The target is a DNA-binding transcriptional regulator of the LysR family, from Bacillaceae.

Target sequence: MIKEGKYDLAIILDQKQEDPDLNFITIKEEQLVLVAKPDHHLVRFDHVSIKDLSGEKLIVTEQRCSYREIIENLYRSHAIRLEYSIELESIEAIKRCVSYGLGIAFLPLMTVVEEIKKGELACIPLSHPELNIYLQLVYHKKKWIPQSMQQLLNLLFLTGKS

Starting nanobody, numbered sequentially like the target: QVKLQESGGGLVQPGESLTLSCAVSVRLNEDTQMGWYRQAPGKQREMVASISDSGNAIYLDSVKGRFTVSRDNTKNTVKLQMNSLKPEDTAIYYCNAIDLSGPKARFYWGQGTQVTVSS

Backbone model:
Amino acid sequence: MIKEGKYDLAIILDQKQEDPDLNFITIKEEQLVLVAKPDHHLVRFDHVSIKDLSGEKLIVTEQRCSYREIIENLYRSHAIRLEYSIELESIEAIKRCVSYGLGIAFLPLMTVVEEIKKGELACIPLSHPELNIYLQLVYHKKKWIPQSMQQLLNLLFLTGKS
Amino acid sequence: QVKLQESGGGLVQPGESLTLSCAVSVRLNEDTQMGWYRQAPGKQREMVASISDSGNAIYLDSVKGRFTVSRDNTKNTVKLQMNSLKPEDTAIYYCNAIDLSGPKARFYWGQGTQVTVSS
């Protein structure tokens, strides 16, 4: 993608990473949260561990999605078989299926905040460092960048000051 | 930091009512999901009721029709009206808040208030 020269600039939502040829600028912190229909049996606990997910049906995004890989690695590292019921390309379709009780899903918090506020979805209280993700701007360190993109980068550096 | 303070617990007879109240240290708004949990002796904590900013409430099946959760954003309080109390309702009741305003969902708990329903 960027390394292959197809794109000058990309926005990704992923764990923090390093590459000798790329610059990564964190725009915003995010969290992958586990959501279910509000009366799901895991919602009522004050803490749920990764091992408690064994046997739960997981609704997953398409295989190339970066946070799907995060979840697959998390299950593998805890020796838990990933048991998915449905693979969907749309976050909105995933949310509808979760609300109907077809499974649980890991989604970025920002994509489900409104449904949680409305009581249409509930957050299962599971926390793990690998679920921390970041909205990031990515560009090649040495590739020429148009002046309009340089101005955008300068603006983002200023807004990242706090 | 959100701080939660419960009050209103006590000892009551079966069939009586209690009102629990939770004072919240920050202004309640659309980014704050509130709820009540309880922990009976020897059991894991369980959700009893939750209420969104829009007023949508969710209840544990065994308390539906007997308990009512409400929130008053102007007073920064959340209440649990408990009617027709039964001995199985005996537990420590905790107020809970989920803060959705930041990049991570943050969970906060009060210290709890004891409700005992004698026979």

All structures and binding effects here are computed, and none is measured.

Q: What does F107R, in the nanobody's CDR3, do?

A: It is predicted to boost binding greatly and becomes the working design. Phenylalanine packs against target P125, while arginine only grazes C123 and P125. Elsewhere, framework Y37 gains contact with target D46, and framework Q44 hydrogen-bonds to the backbone of target H47. The benefit may therefore be indirect.

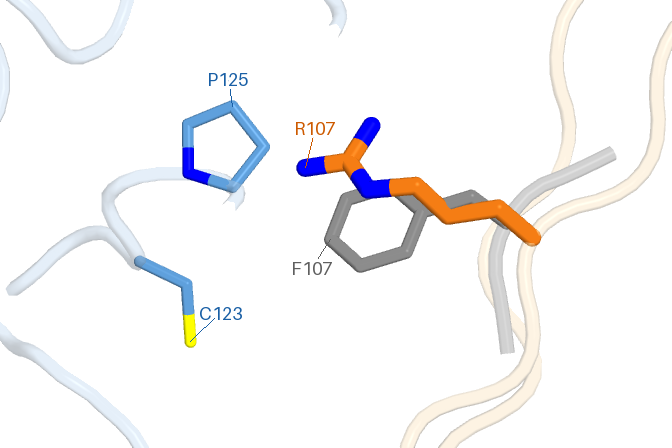
F107R near target C123 and P125, with the old side chain gray, the new one orange and target residues blue. In every panel, a dashed line is a polar contact in that particular model; some don't hold up in repeat predictions, and the text doesn't count them.

Q: How does N56R, in CDR2, compare with the working design?

A: The replacement is predicted to be neutral and is not kept. Asparagine hydrogen-bonds to the backbone of target K118. Arginine bonds to the backbone of G119 instead and rests against it, apparently an even trade.

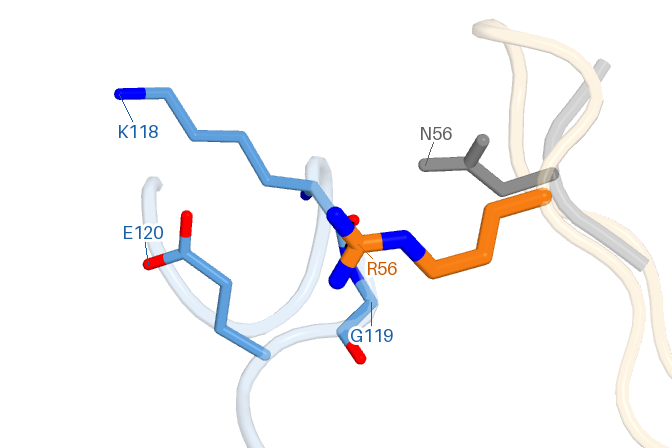
N56R with target K118, G119 and E120.

Q: What follows from Q33G + K104L + R107F, spanning CDR1 and CDR3?

A: This candidate is predicted to be severely deleterious and is dropped. No reliable bound arrangement emerges. Glycine removes a side chain that brushes target I116 and K117. Leucine cannot reproduce the salt bridge from K104 to target E29, and R107F undoes the earlier replacement. Any of these could contribute.

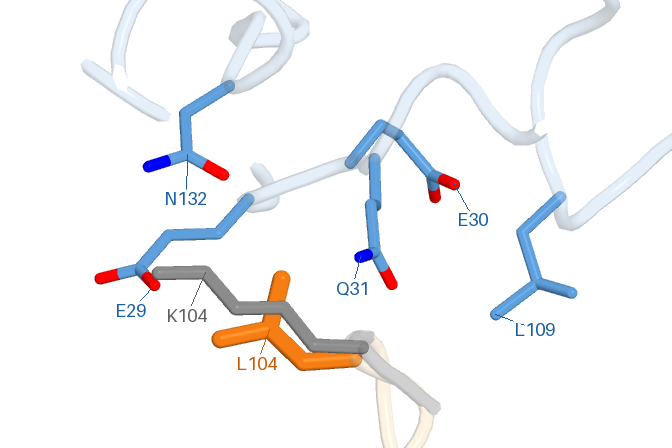
K104L with target E29, E30, Q31, L109 and N132.

Q: What about L100E, in CDR3?

A: Predicted binding diminishes sharply, so leucine stays. It packs against target I116, whereas the glutamate candidate cannot be placed with confidence. A charge beside this nonpolar side chain probably pays a penalty for shedding water.

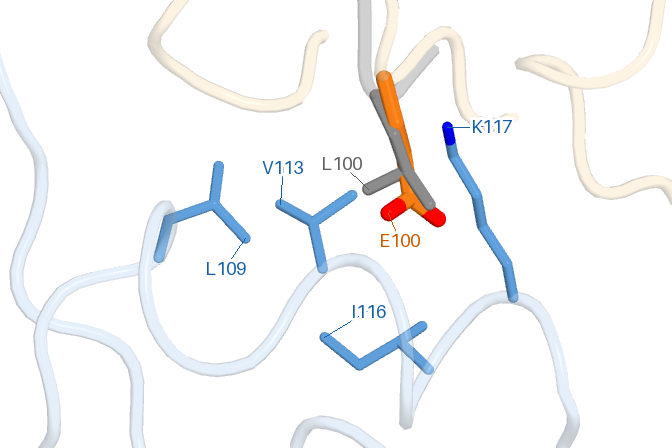
L100E overlaid on the earlier design's pose, with target L109, V113, I116 and K117.

Q: How does N56W fare?

A: It is predicted to be harmless but no help, and is set aside. Tryptophan gives up the hydrogen bond to target K118 and lies against P38 and G119. The added packing may offset the lost bond.

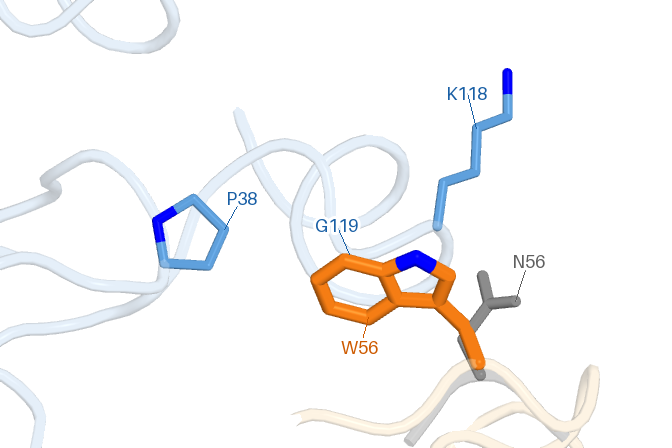
N56W with target P38, K118 and G119.

Q: What is the effect of I58F, in CDR2?

A: The prediction is neutral, and isoleucine remains. Both side chains sit against target P38, suggesting that either nonpolar shape serves this proline.

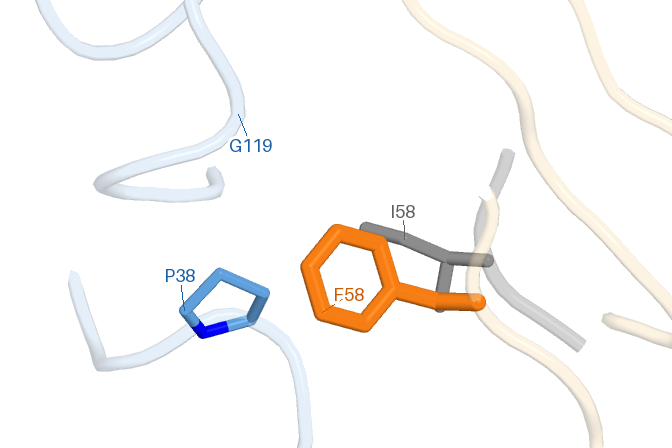
I58F with target P38 and G119.

Q: How does I58D + P103I + A105S, across CDR2 and CDR3, compare?

A: The combination is predicted to be very harmful, yields no dependable complex and is discarded. Aspartate puts a charge where isoleucine meets target P38. P103I removes a rigid proline that leans on target E29, and A105S alters a residue whose backbone bonds to target Q31. Their separate effects are unknown.

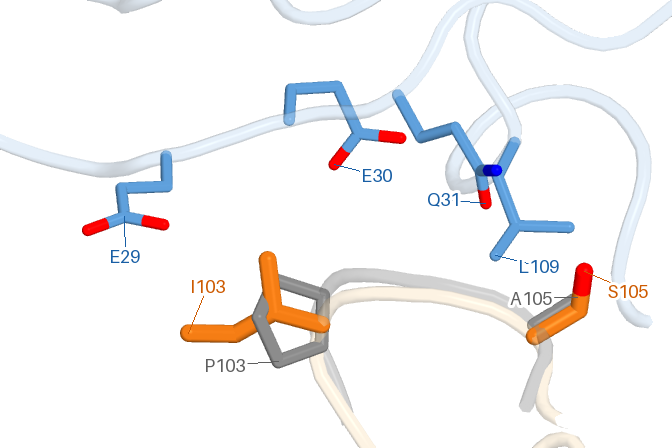
P103I and A105S with target E29, E30, Q31 and L109.

Q: What happens with R107L?

A: Binding is predicted to fall steeply, and arginine is retained. The leucine candidate has no trustworthy docked position. Arginine's faint contact with target C123 and P125 does not explain so large an effect.

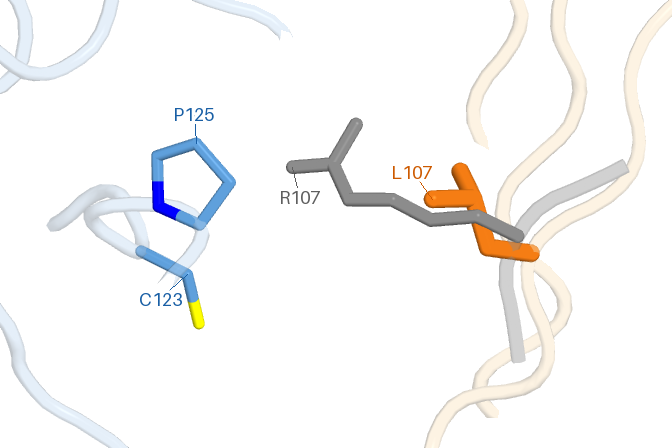
R107L overlaid on the earlier design's pose, with target C123 and P125.

Q: What does A105L, in CDR3, do?

A: It is predicted to be beneficial and joins the working design. The backbone hydrogen bond to target Q31 survives, and the longer side chain now reaches target C123, plausibly covering nonpolar surface that alanine leaves open. Binder Q33 also gains a hydrogen bond to the backbone of target I116.

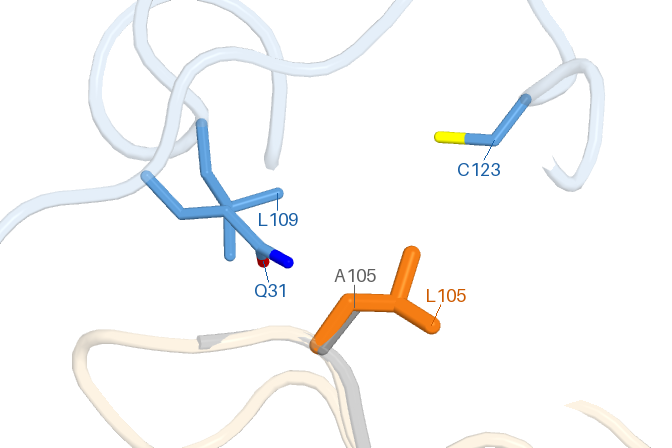
A105L with target Q31, L109 and C123.

Q: How does D53I + G102F + K104R, in CDR2 and CDR3, fare?

A: This candidate is predicted to diminish binding and is not adopted. Isoleucine packs on target K117, which aspartate only skims, while phenylalanine, like glycine, hardly meets target L109. Arginine keeps lysine's contacts with target E29 and Q31, adds packing on N132 and Y134, and hydrogen-bonds to Y134 and the E30 backbone. Binder L105 also reaches target V33 and L109. These gains do not explain the decline. Losing a flexible glycine, or an acid near lysine, might outweigh them.

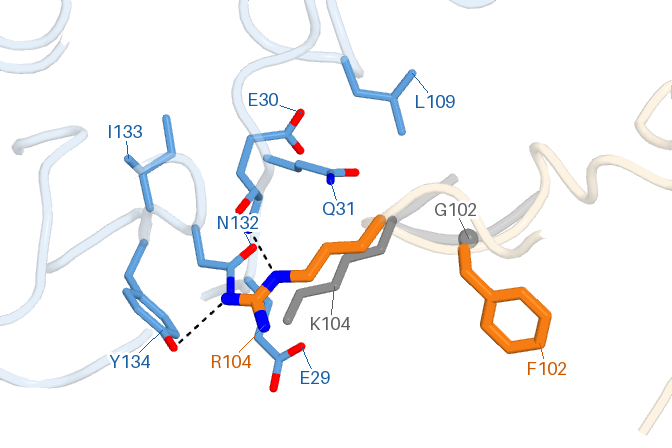
K104R and G102F with target E29, E30, Q31, L109, N132, I133 and Y134.

Q: What does R107L do with L105 in place?

A: It is again predicted to be strongly deleterious, so arginine stays. In this working design arginine packs on target P125, whereas leucine makes no lasting contact. Binder L105 gains contact with target L109, evidently without compensating. Since phenylalanine also packs on P125 yet trails arginine, charge or polarity may matter beyond packing.

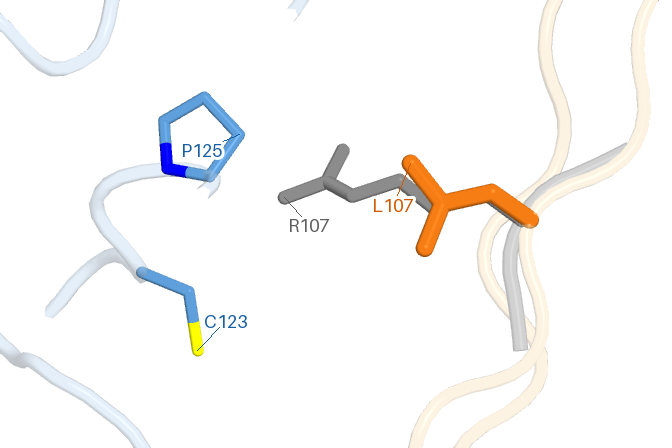
R107L with target C123 and P125.

Q: What comes of D53S + N56L + L105F?

A: Together they are predicted to be harmful, and none is kept. Serine, like aspartate, only grazes target K117. Leucine exchanges the hydrogen bond to target K118 for packing on G119, much like the neutral N56W. Phenylalanine preserves the contacts with target Q31 and C123. The cause is unclear, though both candidates that replace D53 do worse.

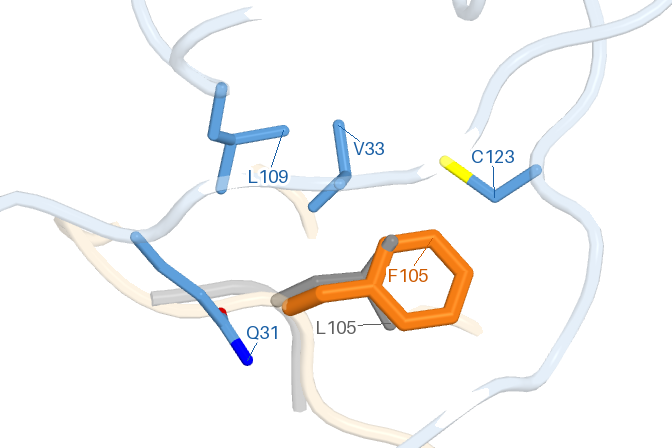
L105F with target Q31, V33, L109 and C123.

Q: How does Q33V + S52V + S54N, in CDR1 and CDR2, compare?

A: The set is predicted to be helpful and becomes the working design. V52 packs against target K117, K118 and G119, which serine only brushes. V33 loses glutamine's backbone hydrogen bond and most of its contact with target I116. N54 grazes target K118 but no longer K117, and binder L100 gains contact with target V113. Better nonpolar packing, including against the lysines' hydrocarbon stems, is a plausible reason, but no single replacement can be credited.

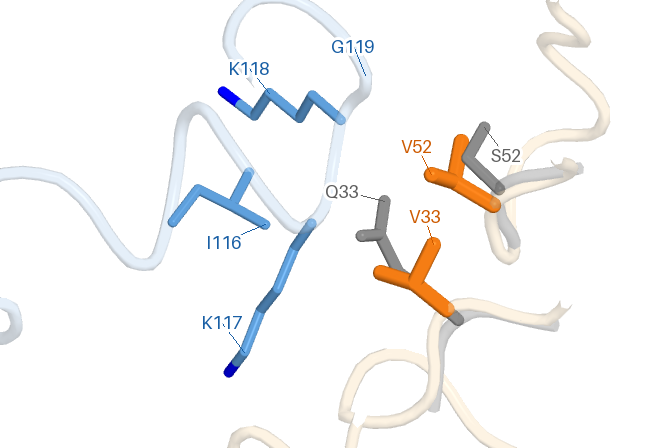
S52V and Q33V with target I116, K117, K118 and G119.

Q: What is the effect of N56D?

A: Predicted binding is essentially unchanged, and asparagine is retained. Aspartate lacks the amide donor for the bond to the backbone of target K118 and only skims that residue. The bond appears dispensable.

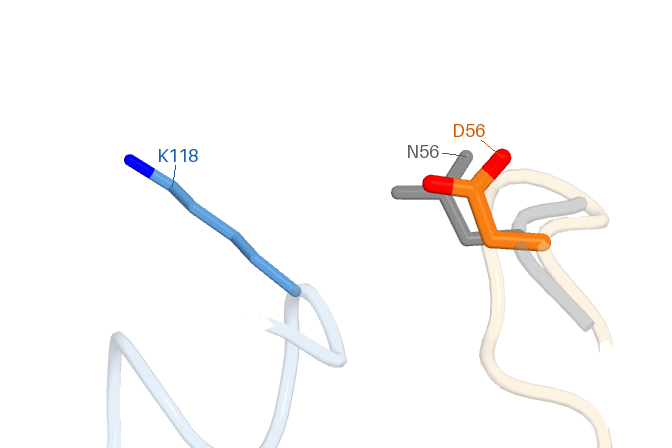
N56D with target K118.

Q: What about V33P, in CDR1?

A: It is predicted to be deleterious, so valine remains. Proline packs more closely on target I116, and binder D31 gains packing on target K117, but L100 loses target V113. Proline's constrained backbone may shift the neighboring loops unfavorably.

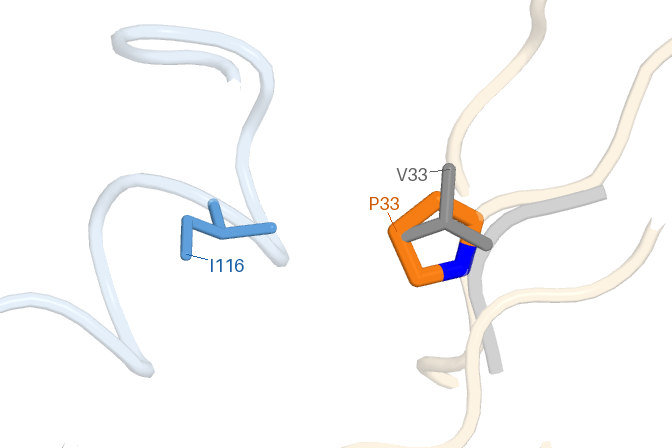
V33P with target I116.

Q: How does the binder's E30G, in CDR1, fare?

A: A neutral effect is predicted, and the replacement is not carried forward. Glutamate and glycine both make only glancing contact with target K117. Binder M47 gains target V43 while L100 loses V113, so that loss alone need not be costly.

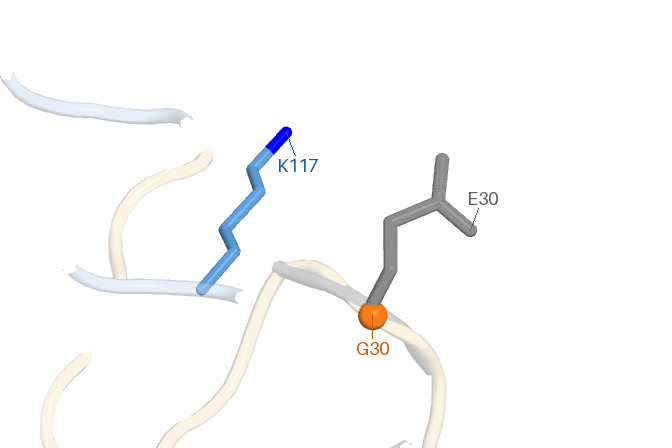
E30G with target K117.

The best design overall carries Q33V + S52V + S54N + A105L + F107R. It is predicted to bind far better than the starting nanobody, with a confidently modelled interface.

Final sequence: QVKLQESGGGLVQPGESLTLSCAVSVRLNEDTVMGWYRQAPGKQREMVASIVDNGNAIYLDSVKGRFTVSRDNTKNTVKLQMNSLKPEDTAIYYCNAIDLSGPKLRRYWGQGTQVTVSS

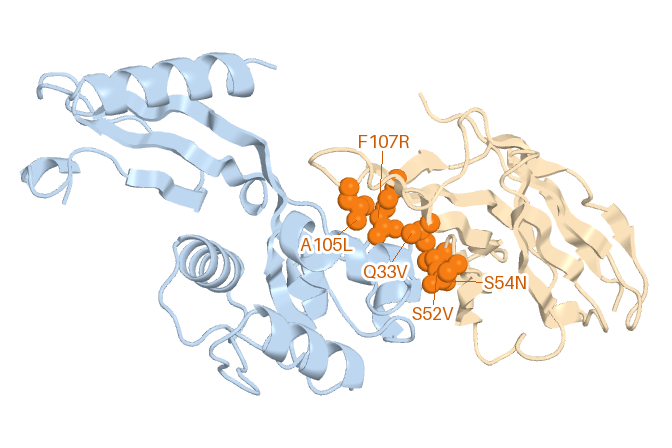
The final complex, with the target pale blue, the binder pale orange and side chains that differ from the start as orange spheres.

For this target, the predictions favor arginine at binder position 107, beside target P125, and nonpolar leucine at 100, against the helix bearing V113, I116 and K117. Leucine beats alanine at 105, reaching target C123 while its backbone bonds to Q31. Valine at 52, against target K117 to G119, is favored in combination with V33 and N54.

The modelled interface also uses salt bridges from binder K104 to target E29, D31 to target K117 and R45 to target D46. Framework Y37, Q44, R45, M47 and W109 hold the target's R44 to H47 stretch, though none is varied here. Binder position 58 accepts either isoleucine or phenylalanine against target P38, while 56 tolerates varied chemistry and 30 tolerates glycine.

The predictions argue against glutamate at binder position 100, leucine at 107 and proline at 33. They also suggest caution at D53 and G102 to K104, which change only in combinations that fare poorly, even when those add contacts.